# Substitutions in a minibinder against Emticicia RidA

The target is the enamine deaminase RidA from Emticicia. The binding site spans two helices and their neighboring loops, with an acidic patch on one side and a largely uncharged stretch on the other.

Target sequence: MITVQVSGSLQPAGHYAHAVVSNGLVFTSGILPIKIKTSEKLPVESGIEEQAAVVFDNLKQILAEAGSDATKVVKTTVYITDGNHWGVVNQLYATFFGNHKPARSIIPVKELHFGYQIELEAVAEL

Starting 83-residue minibinder: NRLEKRRRYLEEAVEIAKDLRSEKRQSGNYEGEMNARIALFLLYLRLGEVEKARIEYAALPEEYRREAEELARQYPDAYRAFQ

In silico complex, binder last:
């Protein structure tokens, strides 16, 4: 089992890794709109497009650090706090994955940490 | 101030989407490239960059244009200015 931290990033504030690699699979932590390299938190009043763009950019960096990429993602779970955001989230999701279609759940939740509107976790192959 | 921060984060989202467009084009991932152009279209509408929005929209085939138009309804003032 290998813990993954994006090179040049600050230690996560909580008791978690960016991802864990085990048995040929990458398991990411929940990814929030907090820039993975700098730990800069987007303001909660930022729009869903800005938040989702950061979340997917973070996912890209975590996968690359683990030795994987978007084409190897097998499962995603996307948490959203507003059903009206479905279309924009789905569009950025489709942009990120392109022709690749991971198994996906999009789950409406009441609230997310820090008041964010989107969080994502993923499982990928190496 | 908040307006400058909001615009900065929108511009960063544009750069992320442009990088994805380039990656998908270079890898022959047609679906990914077209979706990246929709993302850029919507972001440019939000930024008031009408000419850049037109460029991305013009590059879309009909089925992707329909999707772009549906999503653009979430920004009716910007979409009206584009039309």
């Amino acid at each position: 089992m290998i813990t993954v931290q994006v090179s040049g990033s600050l230690q996560p504030a909580g008791h978690y890794a960016h991802a864990v690699v085990s048995n040929g699979l990458v398991f990411t932590s929940g990814i929030l709109p907090i820039k993975i390299k700098t730990s800069e938190k987007l303001p909660v009043e930022s729009g869903i497009e800005e938040q989702a763009a950061v979340v997917f950019d973070n996912l890209k960096q975590i996968l690359a650090e683990a030795g994987s990429d978007a084409t190897k993602v097998v499962k995603t779970t996307v948490y959203i706090t507003d059903g009206n955001h479905w279309g924009v989230v789905n569009q950025l999701y489709a942009t990120f994955f392109g022709n690749h279609k991971p198994a996906r759940s999009i789950i409406p939740v009441k609230e997310l940490h820090f008041g964010y509107q989107i969080e994502l976790e993923a499982v990928a192959e190496l | 101030n908040r307006l400058e921060k909001r615009r900065r984060y929108l511009e960063e989202a544009v750069e992320i989407a442009k990088d994805l467009r380039s990656e998908k084009r270079q890898s022959g991932n047609y679906e990914g490239e077209m979706n990246a152009r929709i993302a850029l279209f919507l972001l440019y509408l939000r930024l008031g960059e009408v000419e850049k929005a037109r460029i991305e929209y013009a590059a879309l085939p009909e089925e992707y244009r329909r999707e772009a138009e549906e999503l653009a309804r979430q920004y009716p003032d910007a979409y009206r200015a584009f039309q």

All structures and changes in binding described here are computational predictions rather than experimental observations. Each mutant is built on and compared with the incumbent, the best design so far.

## E12N

Binder E12, in helix 1, forms a salt bridge with target K35. Asparagine here is predicted to be harmful, and the starting design stays. The mutant cannot be placed reliably on the target, but losing the charge pair is a plausible cause.

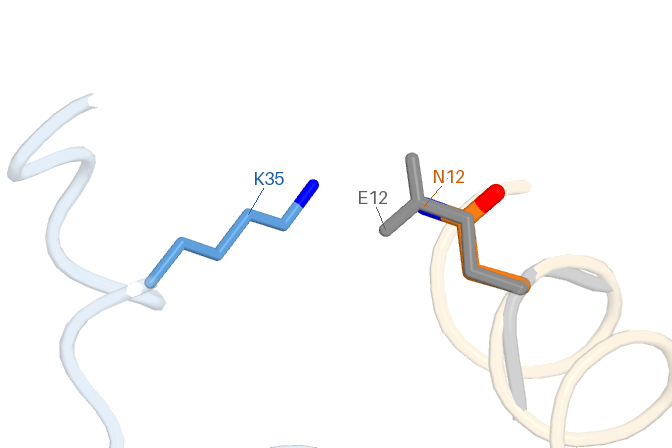
E12N overlaid on the incumbent's pose near target K35, with the old side chain gray, the new one orange and target residues blue. Only one of the repeated predictions is pictured each time, with dashes for its possible hydrogen bonds; the description keeps to bonds found in a majority of the models.

## Y9N

Also in helix 1, Y9 hydrogen-bonds to target E40 and rests against E40, L42, P43 and E50. With asparagine, predicted affinity decreases. No dependable pose emerges, though a small amide probably cannot cover the surface that the ring does.

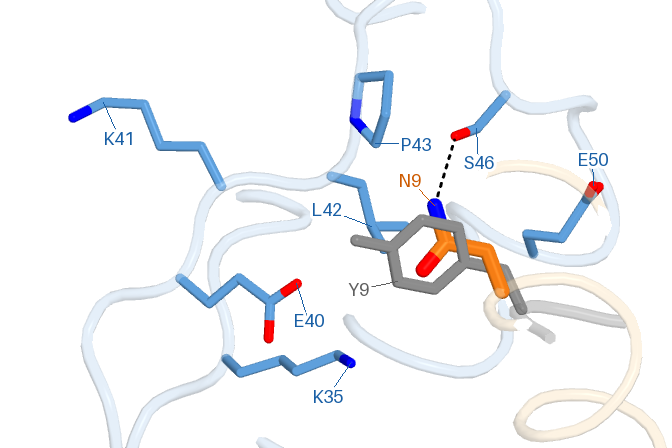
Y9N amid target residues including E40, L42, P43 and E50.

## Y30R

Binder Y30, in helix 2, only grazes target N99. Arginine is predicted to be harmless but is not kept. It finds no stable partner, and binder N29 loses its hydrogen bond to the target N99 side chain, suggesting that this bond matters little.

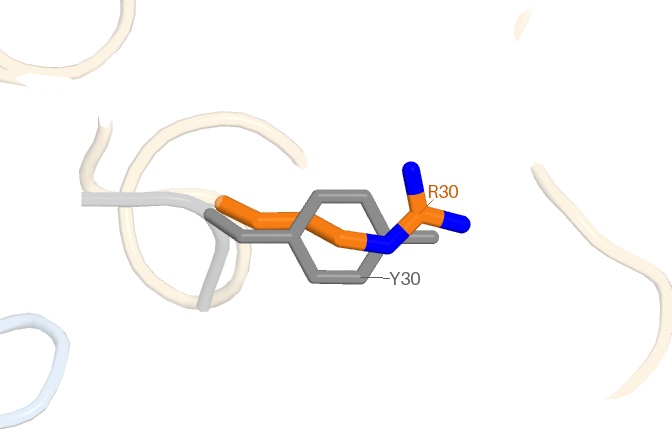
Y30R, with no target residue near enough to draw.

## L20E, A36Y and Y75H

In the binder, helix 1 residue L20 lies against target T95, helix 2 residue A36 brushes the same threonine, and loop residue Y75 hydrogen-bonds to target E49. Together, the substitutions are predicted to diminish binding. The pose is uncertain, and a buried charge, crowding or a lost hydrogen bond could each be responsible.

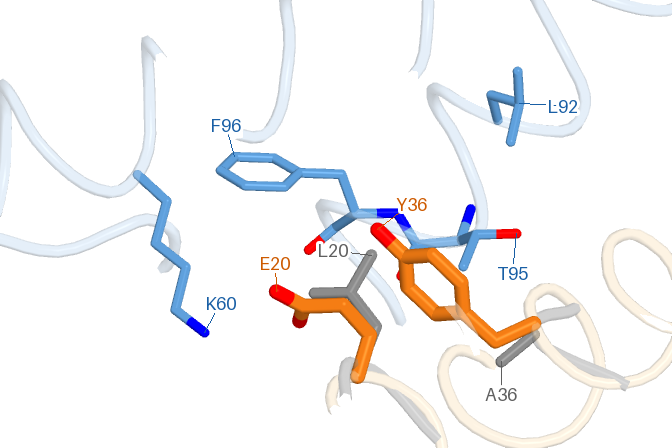
L20E and A36Y overlaid on the incumbent's pose, with target K60, L92, T95 and F96.

## Y9F and A39G

Phenylalanine removes the hydroxyl from binder Y9, a hydrogen-bond partner of target E40. Glycine removes the methyl from A39, in helix 2, which lightly touches target Q91, L92 and T95. Predicted affinity decreases, with no trustworthy pose. The hydroxyl may matter, or glycine may loosen the helix.

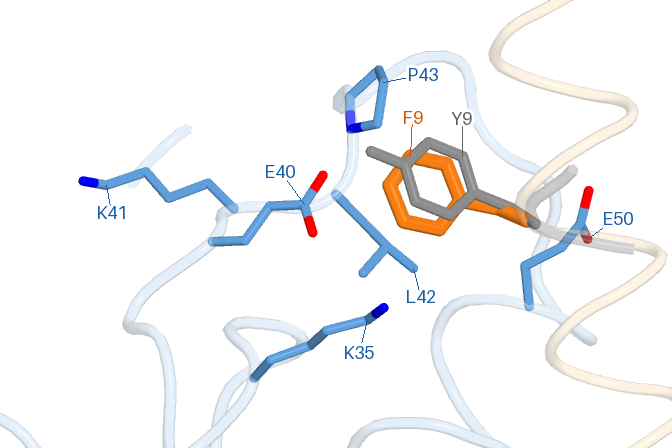
Y9F near target E40, L42, P43 and E50.

## A36H

Binder A36, at the edge of contact with target T95, now changes alone. Histidine is predicted to be harmful. The mutant's placement is unresolved, but there may be too little room for a ring.

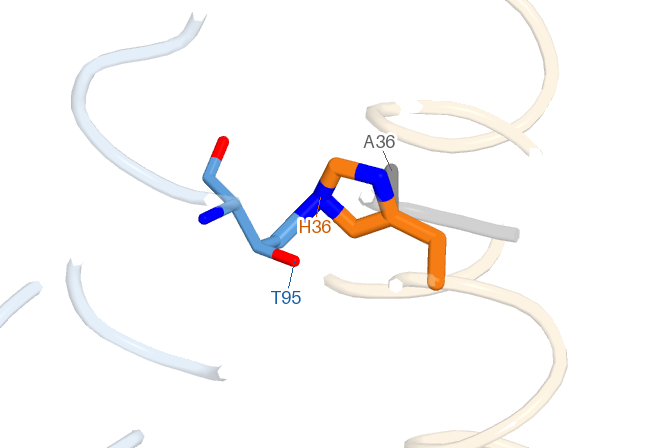
A36H beside target T95.

## Q74L

In binder helix 4, Q74 skims target N84 and V88. Leucine leaves predicted affinity about the same and is not adopted. It settles against target V88, while binder R2 gains a salt bridge to target E45. Added contacts evidently need not bring a net benefit.

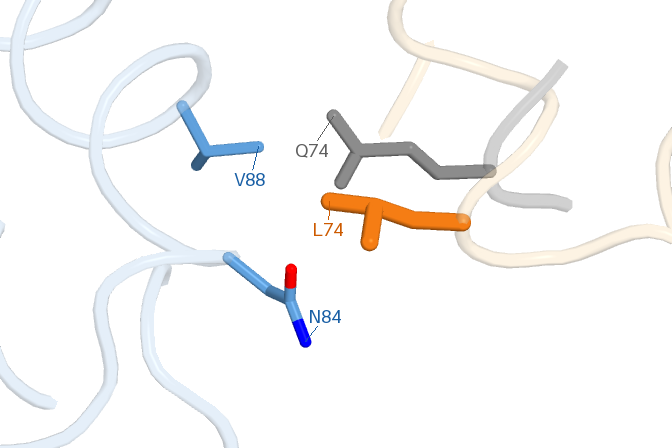
Q74L with target N84 and V88.

## A39D

Aspartate replaces binder A39, which sits just within reach of target Q91, L92 and T95. The substitution is predicted to diminish binding, so the starting design remains the incumbent. No reliable pose shows why, but a carboxylate here might shed water without gaining a positive partner.

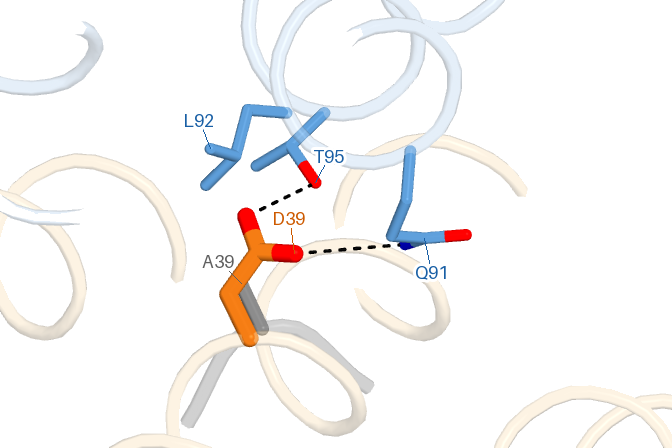
A39D facing target Q91, L92 and T95.

## K24H

Binder K24, in helix 1, hydrogen-bonds to the backbone of target F96. With histidine, predicted affinity increases greatly, and this mutant becomes the incumbent.

H24 bonds to the backbone of target T95 instead. Elsewhere, binder L43 gains contact with target E49, and binder L71 with target V88. The shorter, stiffer side chain may let the whole binder seat more closely.

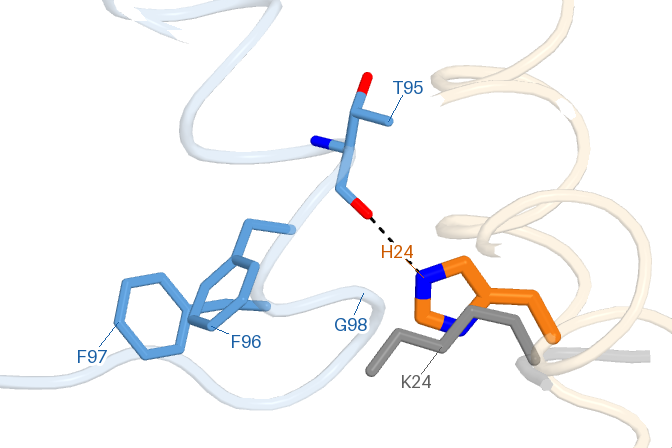
K24H alongside target T95, F96, F97 and G98.

## R2E and N35D

R2, in binder helix 1, grazes target E45. N35, in helix 2, contacts target A94 and T95 and uses its own backbone to hydrogen-bond to target Q91 and T95. Making both acidic is predicted to be very harmful, and the pair is discarded.

D35 retains those contacts, while E2 puts negative charge beside target E45. Repulsion there is a likely contributor, although partly burying the aspartate could also be costly.

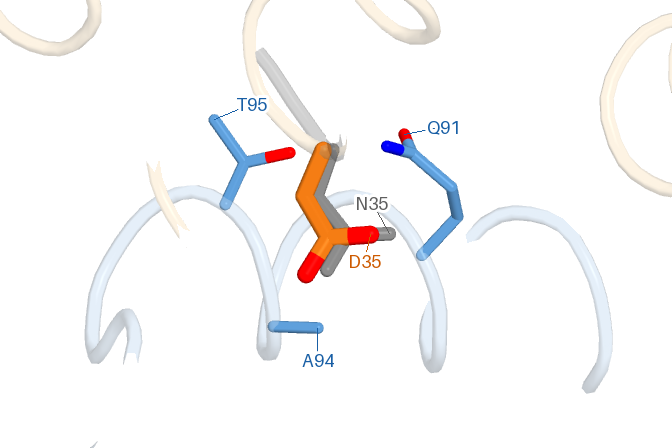
N35D with target Q91, A94 and T95.

## N29D

Binder loop residue N29 lies against target G98 and N99, hydrogen-bonding to both the backbone and side chain of N99. Aspartate is predicted to be helpful and is carried forward.

D29 keeps the packing and the backbone bond but loses the bond to the side chain, so the contacts do not explain the gain. Longer-range attraction to target K101 is one possibility.

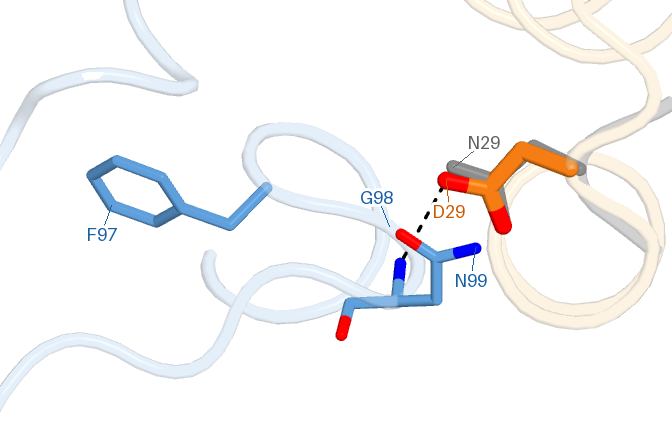
N29D next to target F97, G98 and N99.

## K5A, A39S and E67R

Binder K5, in helix 1, has no lasting target contact. A39 lightly touches target Q91, L92 and T95, and binder E67, in helix 4, brushes Q91. The combination is predicted to boost binding and becomes the incumbent.

S39 hydrogen-bonds to target T95 and nestles against it, while binder N35 loses its packing there. A5 and R67 add no contacts. Serine, small and uncharged, may fit where aspartate does not, although the gain cannot be assigned to one substitution.

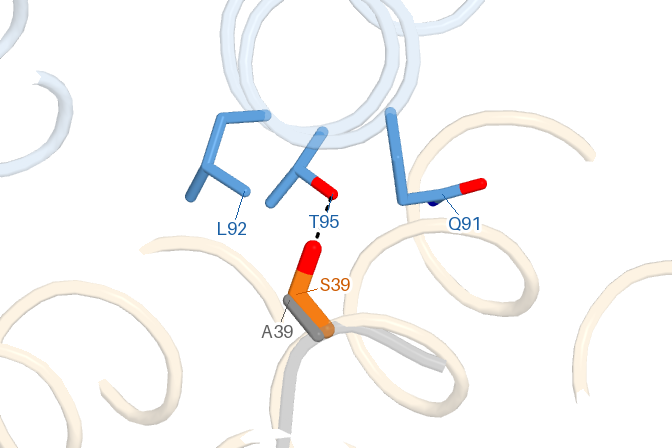
A39S beside target Q91, L92 and T95.

## L20F, H24Q and S39A

In the incumbent, L20 contacts target T95 and F96, while binder H24 bonds to the T95 backbone and S39 also bonds to T95. With all three replaced, predicted affinity decreases, and the incumbent stands.

F20 additionally reaches target F56, and Q24 bonds to the backbone of target T95 and F96. However, A39 lacks serine's hydrogen bond and, among other shifts, binder E31 loses a salt bridge to target K101. These losses may outweigh the gains.

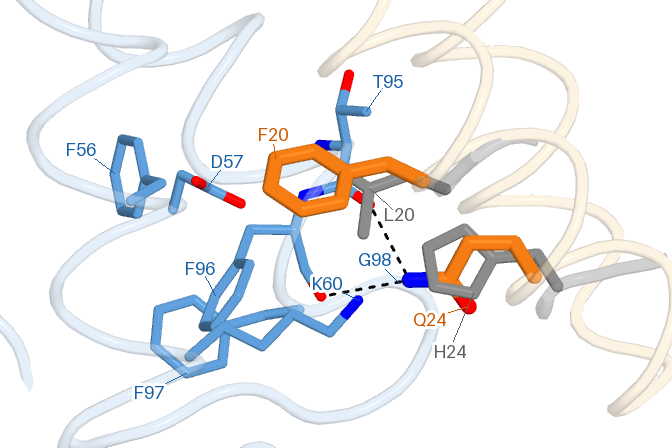
L20F and H24Q among target residues including F56, T95 and F96.

## R6M and L20F

In the incumbent's helix 1, R6 only skims target E50, while L20 rests on target T95 and F96. This pair is predicted to be helpful, and both substitutions are kept.

M6 lies across target P43, E45 and S46, and F20 again reaches target F56. Binder A13 and I16 gain contact with target E50 and V54, respectively, and H24 adds a bond to the target F96 backbone, though binder Y9 loses some packing. Broader nonpolar contact probably helps, but phenylalanine also appears in the preceding mutant, so its own contribution is uncertain.

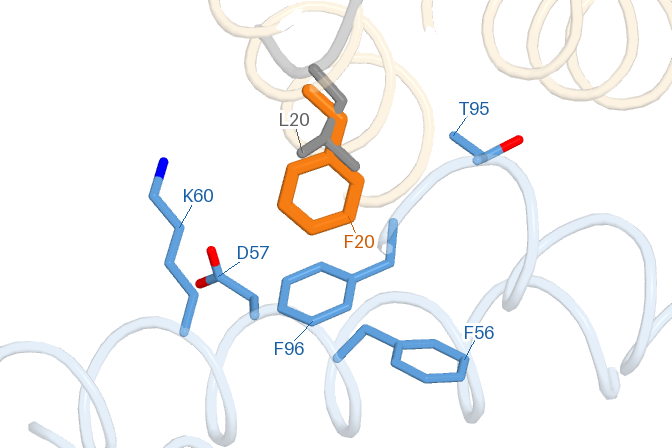
L20F with target F56, D57, K60, T95 and F96.

## N35S

Binder N35 touches target A94, bonds through its backbone to target Q91 and T95, and now also bonds to Q91 through its side chain. Serine is predicted to be harmless, leaving the incumbent in place.

S35 preserves the backbone bonds and contacts target A94 and T95, while binder E31 loses its bridge to target K101. The backbone may matter more here than the amide.

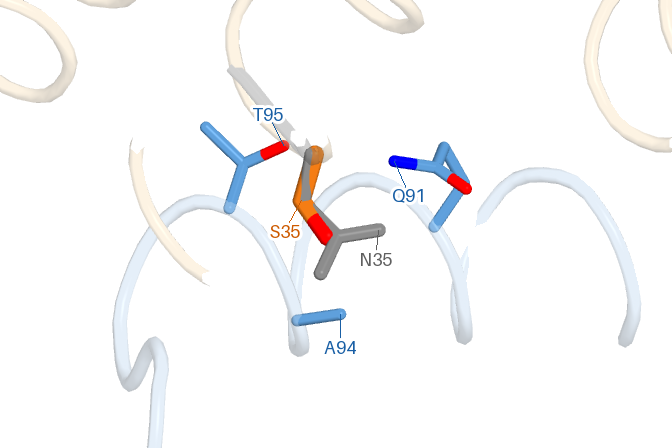
N35S near target Q91, A94 and T95.

## L71Y, Q74Y and Y75F

In binder helix 4, L71 contacts target G87, V88 and Q91, and Q74 bonds to the target N84 backbone. Binder Y75 leans on target E49 and hydrogen-bonds to it. Changing all three is predicted to diminish binding, and none is kept.

Y71 bonds to the target G87 backbone but leaves V88, Y74 has no stable partner, and F75 touches target E49 without a hydroxyl to donate. Any of these losses could contribute.

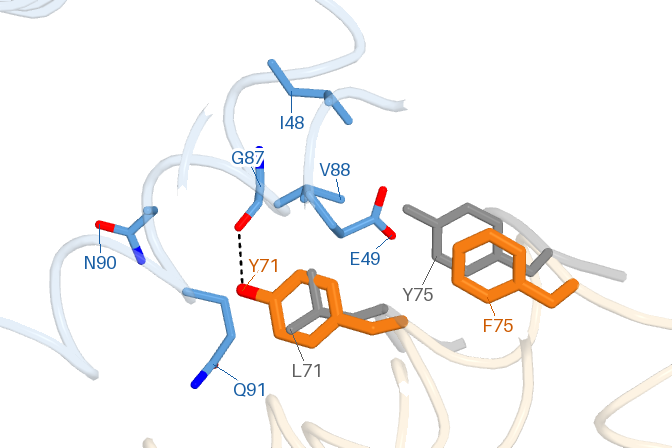
L71Y and Y75F near target E49, G87, V88 and Q91.

## What this target wants from a binder

The best design carries K5A, R6M, L20F, K24H, N29D, A39S and E67R, and is predicted to bind far better than the start, with a confidently modelled interface.

Final sequence: NRLEAMRRYLEEAVEIAKDFRSEHRQSGDYEGEMNARISLFLLYLRLGEVEKARIEYAALPEEYRRRAEELARQYPDAYRAFQ

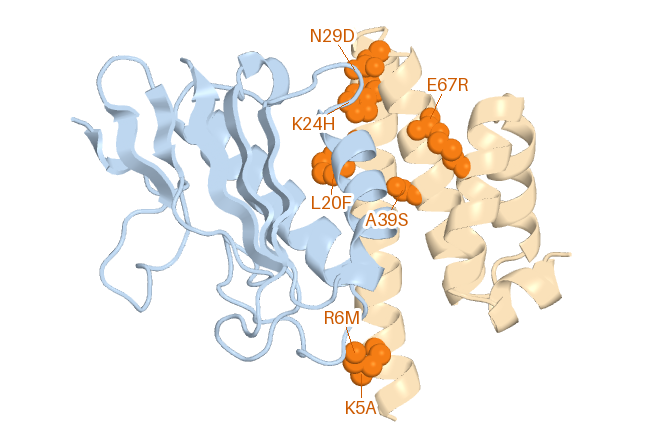
The final complex, with the target pale blue, the binder pale orange and side chains that differ from the start as orange spheres.

Along binder helix 1, the predictions favor nonpolar side chains at 6 and 20, supported as a pair, with tyrosine at 9 and an acid at 12 facing target K35. Histidine at 24, bonding to the backbone of target T95 and F96, has the strongest individual support. They also favor aspartate at binder position 29 and a small, neutral hydrogen-bonding residue at 39, while 35 accepts asparagine or serine. Binder R2, R46 and Y75 complement the acidic patch, and L71 covers target V88, though none is tested alone.

The predictions argue against a ring at binder position 36, an acid at 39, acids at 2 and 35 together, and the combined aromatic substitutions at 71, 74 and 75.